# Fitting a helical minibinder to an aromatic, charged surface

A site that mixes aromatic rings with charged side chains poses a chemical problem: a binder must cover the rings while leaving each charge with water or a polar partner. The target here, a phospholipase C/D domain-containing protein from Lachnospiraceae, presents such a site to an 84-residue minibinder. Every structure and outcome below reflects a model's prediction, and none comes from an experiment.

Target sequence: MATWMVHLRIADGIMKEIPKLERQEFIMGNIAPDSGVPNEDWSVFTPNTNVSHFKTDGEITVPLFRDKYMNKELWAGYSEKEKSFFLGYYVHLLTDVLWKENIVDPSIQRFSELFEKDKDAIWKLKEDWYDLDHLFLKKNPCFRTFLEYENAVGFTNTFMEEFAEDALDNRRAYVSDFYREKHENLEREYPYLNEQEMGLFVGNTIELLTQRLIEEKWLAG

Starting binder: MVEKLEKEAVEKYLPLLSNEKARKALIVIFKKAKEGKLSEEGARNGLYNLLRMQAEEDARKGLPDVKEILKAVDRIREEAKKEQ

Computed backbone of the complex, before any changes:
């Protein structure tokens, strides 16, 4: 799955190309799939990742989300805010599919020797992915979309039955605190994914998904 | 057998849980298990989930303890196989 900052960077680029989107709802919808809340003993998450990412046999099945929340009957009745929220969610799911196809699967192939001899190989890749998020924010401390995400305090889920009413705001607070913690040693070597490669993925994904939203006519009218 | 798992959790796994909500969840797991509201398998699964979530949080923060936490995750998985 792509990182939260990657999702926000892609959402930012799409909103620049499609300025009619309701920014708060698009941003909050964009992170919403990662907003599962555990119970007291962490035995149950509401929703779990299979539910929130609409997985079938471990694979994100975007048509299930589209059929449930973006069908013609519902779409015709949505406000612009509701449309923007569900488009944000849609973009998140599509980004995670592209992240697997263009980053994760190629990395497993490229670093196959590491994966064969180290059962924790994926965590070494994740160290680069997560540090690139912190590096981006260090270089872009006024990143508008992240600031707007942080400032959506009290955003209530009135959109989806899968999430508790406060689940999205709880995730917002956690992600805000997480990226505001001090982080060091960011000027290191990045052997498994570097800044240029991440930038290319983000740029290509913005272009591809912007074109897809236009071609599928979600923004007509 | 729950008492043995609880002792192991407090001695070996609680120190790995820097997140205060995760530490509280460990306490709740064994309270429920003692009350018969959670099986030993359920308690082991809860421990597994807590440690995985702590590893992910610490990895996202770039902390060096991730490998130690993953070793604990492996121990819990291996113990679960032996209990079958």
């Amino acid at each position: 799955m792509a990182t939260w900052m990657v999702h926000l960077r892609i959402a930012d680029g799409i909103m620049k190309e499609i300025p009619k989107l309701e920014r708060q709802e698009f941003i909050m919808g964009n992170i919403a799939p990662d907003s599962g809340v555990p119970n007291e003993d962490w035995s149950v998450f509401t929703p779990n990742t299979n539910v929130s990412h609409f997985k079938t046999d471990g694979e994100i099945t975007v048509p299930l989300f589209r059929d449930k929340y973006m069908n013609k009957e519902l779409w015709a009745g949505y406000s612009e805010k509701e449309k923007s929220f569900f488009l944000g969610y849609y973009v998140h799911l599509l980004t995670d599919v592209l992240w697997k196809e263009n980053i994760v699967d190629p990395s497993i192939q490229r670093f196959s020797e590491l994966f064969e001899k180290d059962k924790d190989a994926i965590w070494k890749l994740k160290e680069d992915w997560y540090d690139l998020d912190h590096l981006f924010l260090k270089k872009n401390p006024c990143f508008r979309t992240f600031l707007e995400y942080e400032n959506a305090v009290g955003f209530t889920n009135t959109f989806m039955e899968e999430f508790a009413e406060d689940a999205l705001d709880n995730r917002r607070a956690y992600v805000s605190d997480f990226y505001r913690e001090k982080h060091e040693n960011l000027e290191r070597e990045y052997p498994y994914l570097n800044e240029q490669e991440m930038g290319l993925f983000v740029g290509n994904t913005i272009e591809l998904l912007t074109q897809r939203l236009i071609e599928e006519k979600w923004l007509a009218g | 057998m729950v008492e043995k798992l609880e002792k192991e959790a407090v001695e070996k796994y609680l120190p790995l849980l820097s997140n205060e909500k995760a530490r509280k969840a460990l306490i709740v797991i064994f309270k429920k298990a003692k009350e018969g509201k959670l099986s030993e398998e359920g308690a082991r699964n809860g421990l597994y989930n807590l440690l995985r979530m702590q590893a992910e949080e610490d990895a996202r923060k770039g902390l060096p303890d991730v490998k130690e936490i993953l070793k604990a995750v492996d121990r819990i998985r291996e113990e679960a196989k032996k209990e079958q």

Binder helix 2 lies against the target loop bearing E40, D41 and W42. Helix 3 runs from there toward target W123, Y130 and F178, and helix 4 meets target K119, D120 and W123. Each step mutates the parent, meaning the best binder so far.

## Step 1: L38I and G62D

Both positions lie in loops, L38 grazing target D41 and G62 grazing target D131. Predicted affinity falls, and the model cannot place the variant reliably, so the cause remains unclear.

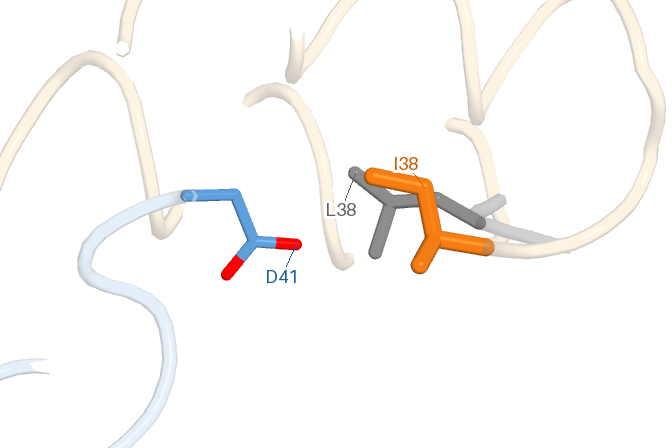
L38I laid onto the parent's pose near target D41, with the old side chain gray, the new one orange and the target's residues blue. Dashes in these pictures mark polar contacts in a single prediction; the description keeps to bonds found in a majority of the models.

## Step 2: A59Y

On helix 3, A59 rests against target W123 and Y130. With tyrosine there, the design is expected to be a weaker binder. No dependable complex emerges, perhaps because the ring is too large for the space.

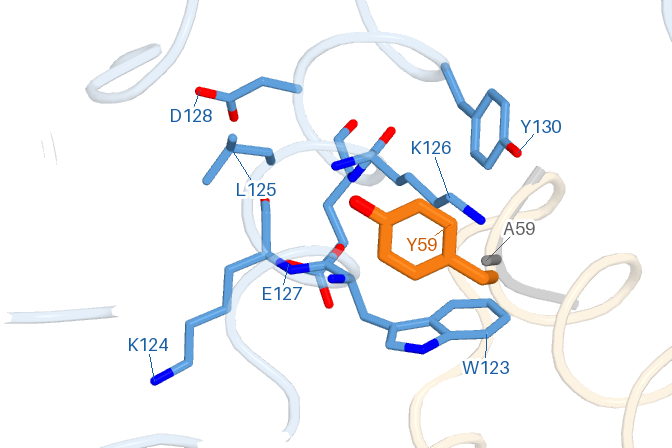
A59Y laid onto the parent's pose, near target W123, K126, E127 and Y130.

## Step 3: V66T

Loop residue V66 touches target W123, and threonine exchanges one of its methyl groups for a hydroxyl. The mutation is predicted to be harmful. The binder's position becomes uncertain; a polar group may suit the indole ring less well.

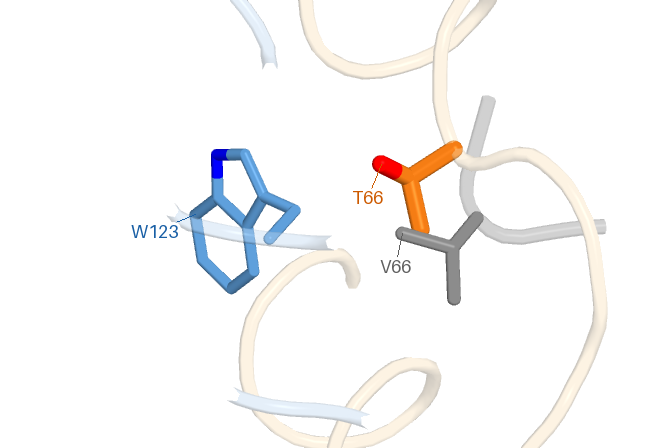
V66T beside target W123.

## Step 4: K32R and L70I

K32, on helix 2, forms a salt bridge with target D41, while L70, on helix 4, lies against target D120 and W123. The variant is less likely to bind, by the model, and has no clear docking arrangement. Both mutations are conservative, yet either could be responsible.

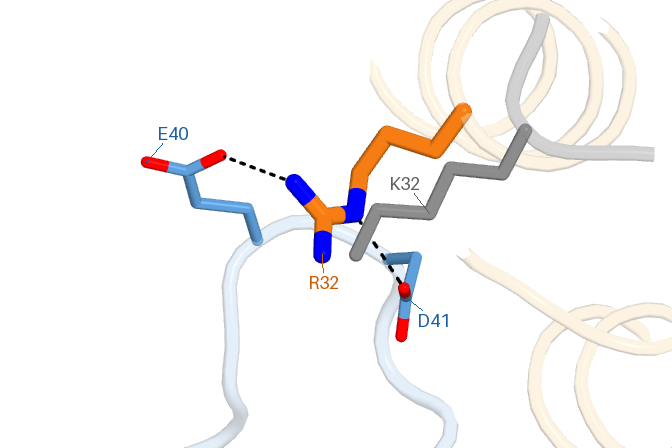
K32R beside target E40 and D41.

## Step 5: L70K

Here L70 alone changes, bringing a positive charge to its place beside target D120 and W123. Predicted affinity falls. There is no trustworthy structure to inspect, but leucine may cover the tryptophan better than lysine does.

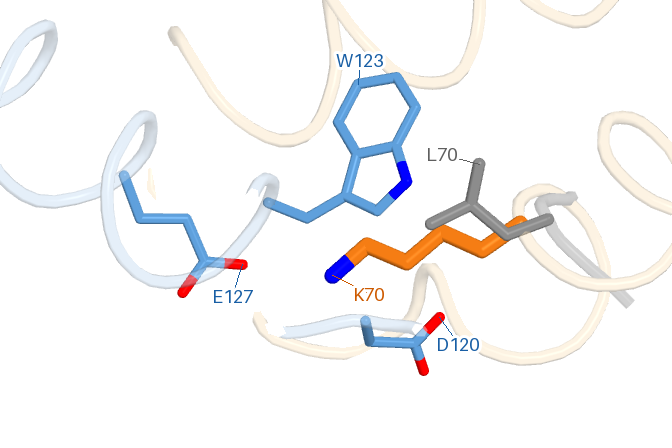
L70K with target D120, W123 and E127.

## Step 6: M53F

M53, on helix 3, contacts target W42 and F45. The phenylalanine variant is expected to be a stronger binder and becomes the parent.

F53 keeps the contact with target W42, where a rigid ring plausibly fits better than a flexible chain. Elsewhere, binder N49 gains a hydrogen bond to the W42 backbone and binder K67 a salt bridge with target D118, while binder A22 loses touch with W42.

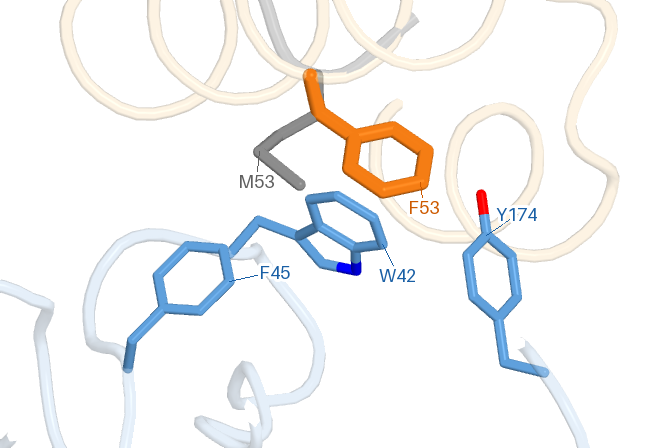
M53F among target W42, F45 and Y174.

## Step 7: I29V

I29, on helix 2, leans on target D41. Shortening it to valine is predicted to be harmless but no help, so the parent stays. V29 still reaches D41, suggesting that the extra carbon is dispensable. Binder A22 regains its contact, while the new N49 and K67 interactions disappear.

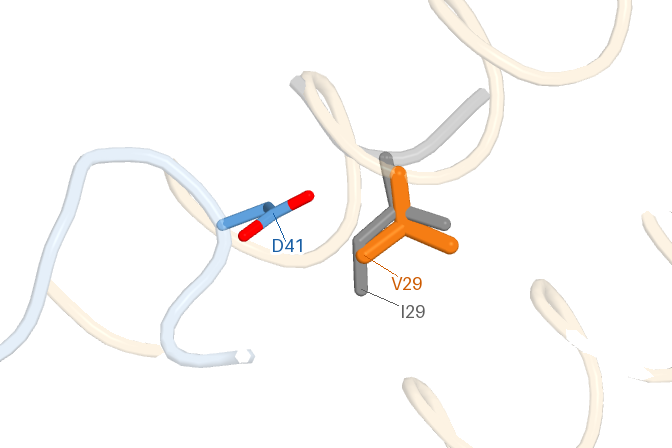
I29V beside target D41.

## Step 8: V28K and A59N

V28, on helix 2, touches target E40 and D41, and A59 meets target W123 and Y130. Predicted affinity holds about level, and neither mutation is kept.

K28 contacts only E40. N59 retains both aromatic neighbors and adds a hydrogen bond to the W123 backbone. Losses elsewhere may offset this, as binder K61 leaves target F178 and binder K67 loses its salt bridge.

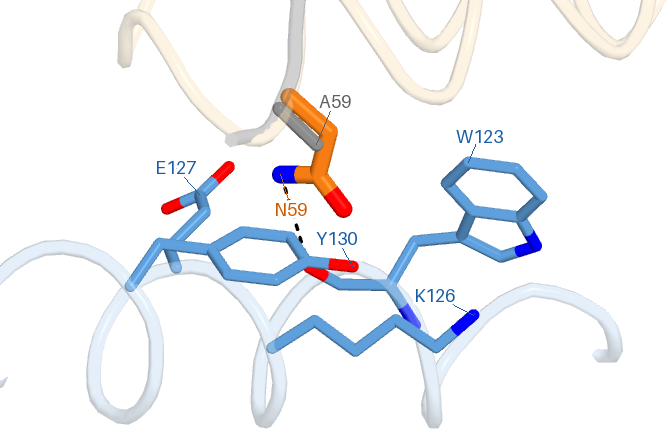
A59N with target W123, K126, E127 and Y130.

## Step 9: N45R and R52Q

These helix 3 residues make only glancing contact, N45 with target S43 and R52 with target W123. Predicted affinity rises sharply, and both mutations pass into the parent.

R45 now rests against S43, whereas Q52 remains marginal. Arginine's reach may help, as might moving a positive charge toward the acidic target loop. The small change in contacts hardly explains so large a gain, and neither mutation can take sole credit.

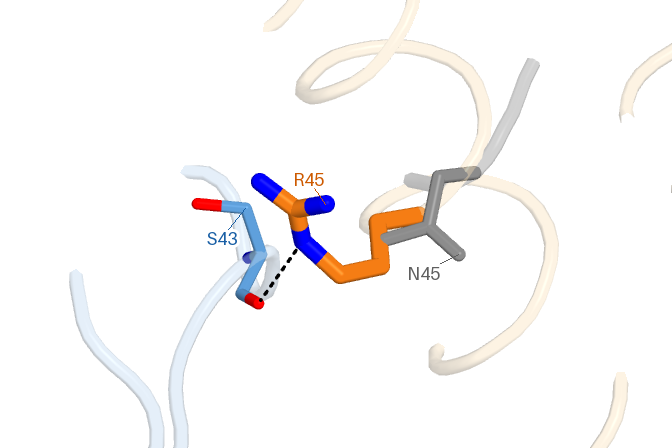
N45R beside target S43.

## Step 10: A25E and R45T

A25, on helix 2, sits against target W42, and R45 against target S43. Together the mutations are predicted to be harmful.

Both contacts survive, and E25 adds a hydrogen bond to W42, but binder V28 loses target D41 and binder V66 loses target W123. Adding an acid and removing a base near an acidic loop may be unfavorable.

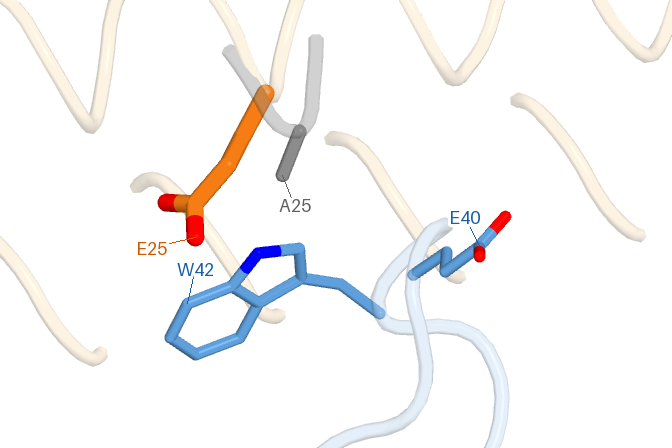
A25E with target E40 and W42.

## Step 11: G46M

G46, on helix 3, just brushes target D41, W42 and S43. By the model, the methionine variant is far less likely to bind. It finds no reliable placement, probably because glycine leaves room that the target loop needs.

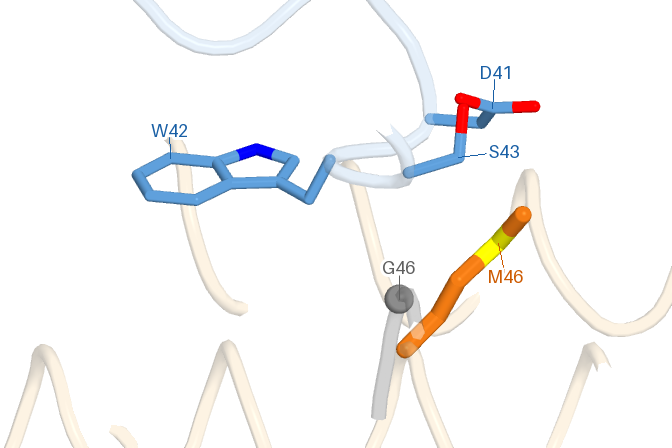
G46M facing target D41, W42 and S43.

## Step 12: L26F and E56F

L26, on helix 2, has no consistent target partner. E56, on helix 3, touches target W123, pairs with target K126 and hydrogen bonds to target Y130. The variant is expected to bind about as well as the parent, which is retained.

F26 stays out of the interface, while F56 nestles among target W4, W123, Y130, Y174 and F178. Binder R60 trades target W4 and Y130 for E181 and H183. New aromatic packing may roughly balance the lost polar bonds.

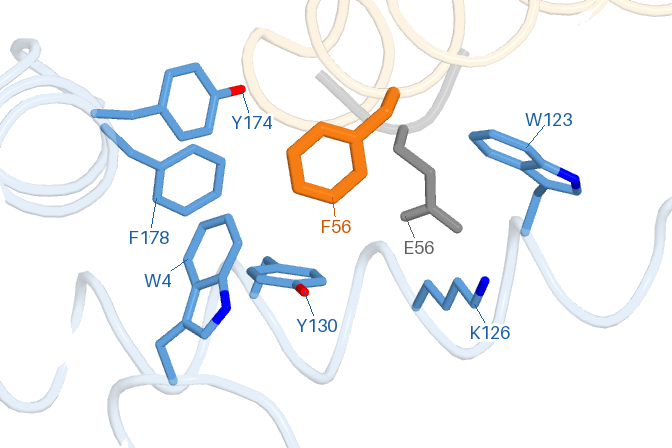
E56F among target W4, W123, K126, Y130, Y174 and F178.

## Step 13: A59V

A59 still presents a single methyl group to target W123 and Y130. Valine is predicted to be helpful and is carried forward.

V59 holds both rings and also reaches target K126 and E127. Binder P64 gains contact with E127, although binder V66 leaves W123. The space seems to favor a modest nonpolar group, with tyrosine too bulky and polar asparagine offering no evident advantage.

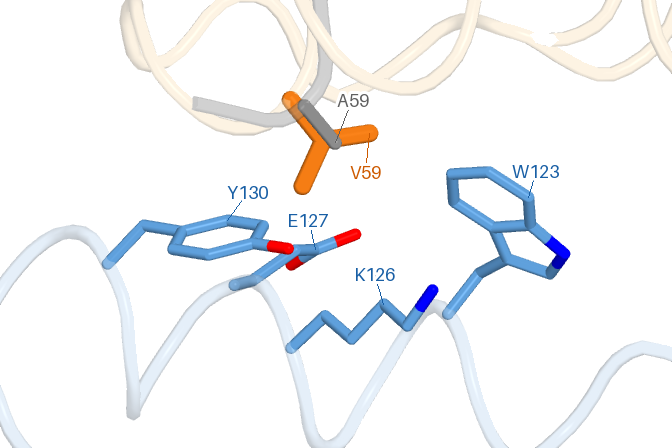
A59V with target W123, K126, E127 and Y130.

## Step 14: A55R

One helical turn from V59, binder A55 also abuts target W123. With arginine, predicted affinity falls steeply.

The binder shifts, and R55 forms a salt bridge with target E181 instead. Binder A25, L38 and F53 lose target W42, D41 and Y174, respectively. Arginine probably cannot fit where alanine sits, and its new ion pair does not appear to compensate.

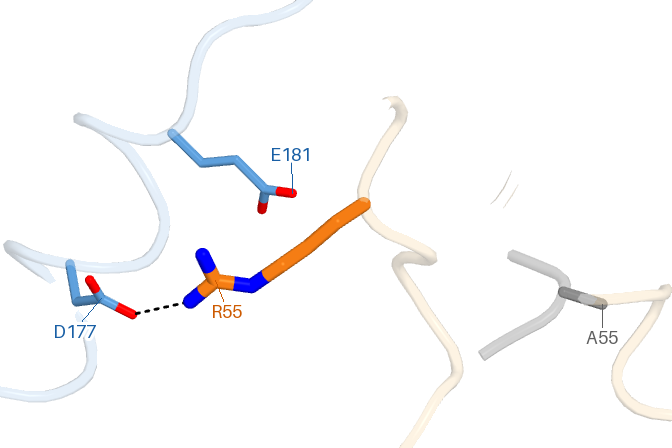
A55R near target D177 and E181, with the parent laid onto the new pose.

## Step 15: V28I and A55G

V28 gains a carbon beside target E40 and D41, while A55 gives up the methyl group facing target W123. The result is expected to be a much weaker binder, with no well-defined complex. Glycine could cost both packing and helix stability, although a contribution from I28 cannot be excluded.

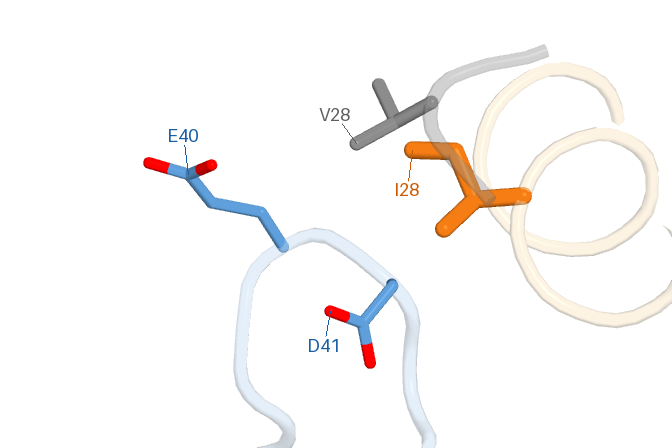
V28I laid onto the parent's pose, beside target E40 and D41.

## Step 16: L50F

L50, on helix 3, lies against target W42. Phenylalanine here is predicted to be very harmful. F50 still touches W42, but binder A25 no longer does, and binder P64 loses target E127. Despite added packing by binder E57 and K61, the larger ring may disturb the fit around the tryptophan.

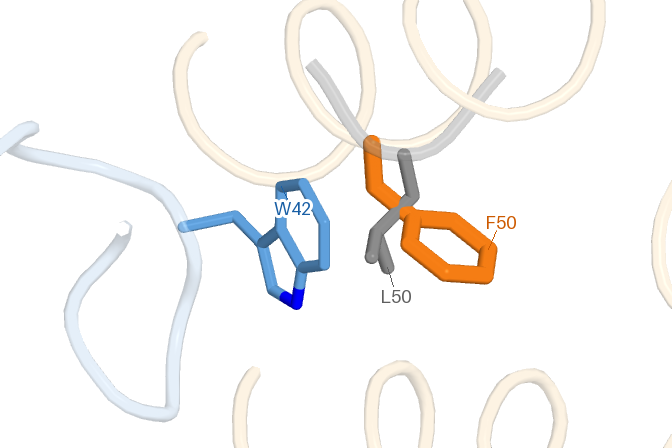
L50F beside target W42.

## Step 17: L70R

Arginine replaces the leucine that contacts target D120 and W123. This design is less likely to bind, by the model. R70 keeps both neighbors and forms a salt bridge with D120, while binder P64 loses target E127. Taken with L70K, this suggests that compact nonpolar packing matters more here than charge pairing.

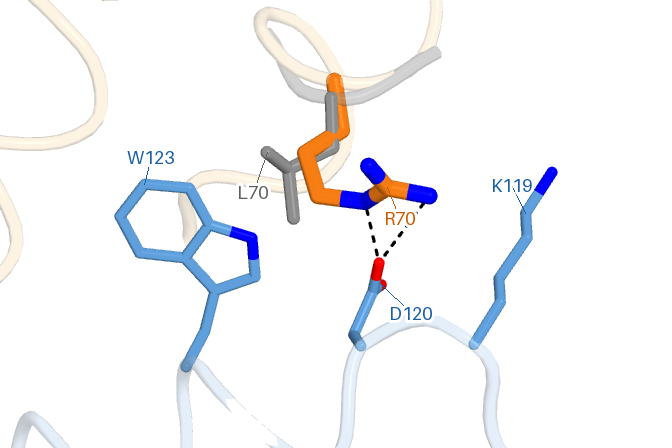
L70R with target K119, D120 and W123.

## What the predictions favor

The best design carries N45R, R52Q, M53F and A59V, all on helix 3. It has a confidently modelled interface and is expected to be a much stronger binder than the starting design.

Final binder: MVEKLEKEAVEKYLPLLSNEKARKALIVIFKKAKEGKLSEEGARRGLYNLLQFQAEEDVRKGLPDVKEILKAVDRIREEAKKEQ

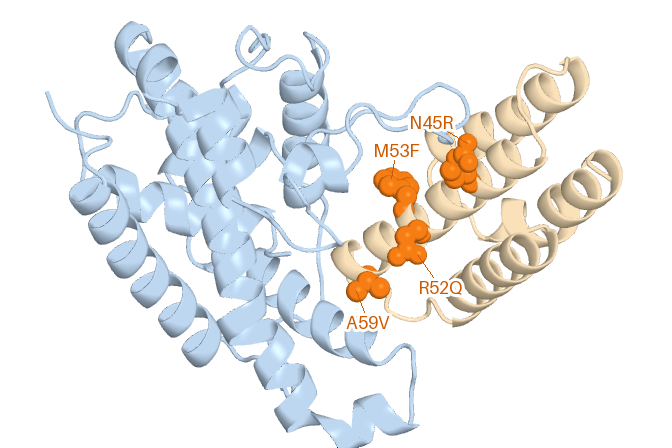
The final complex, with the target pale blue, the binder pale orange and the side chains of N45R, R52Q, M53F and A59V as orange spheres.

The predictions favor a close fit around two target tryptophans. W42 is met by binder A25, L50 and F53, with G46 apparently leaving room for its loop. W123 is met by binder A55, V59 and L70. Preferred size depends on position: a ring at 53, leucine at 50 and 70, valine at 59 and alanine at 55.

Polar contacts surround this packing. Binder K32 pairs with target E40 and D41, binder E56 with target K126, binder K61 with target E181, and binder D74 with target K119. Binder R60 lies along target W4, Y130 and F178. Binder R45, favored together with Q52, hydrogen bonds to the backbone of target S43.

The predictions disfavor added bulk at binder positions 46, 50 and 55, tyrosine at 59, threonine at 66 and positive charge at 70. On this surface, they favor preserving the fit around the tryptophans over adding a salt bridge or hydrogen bond.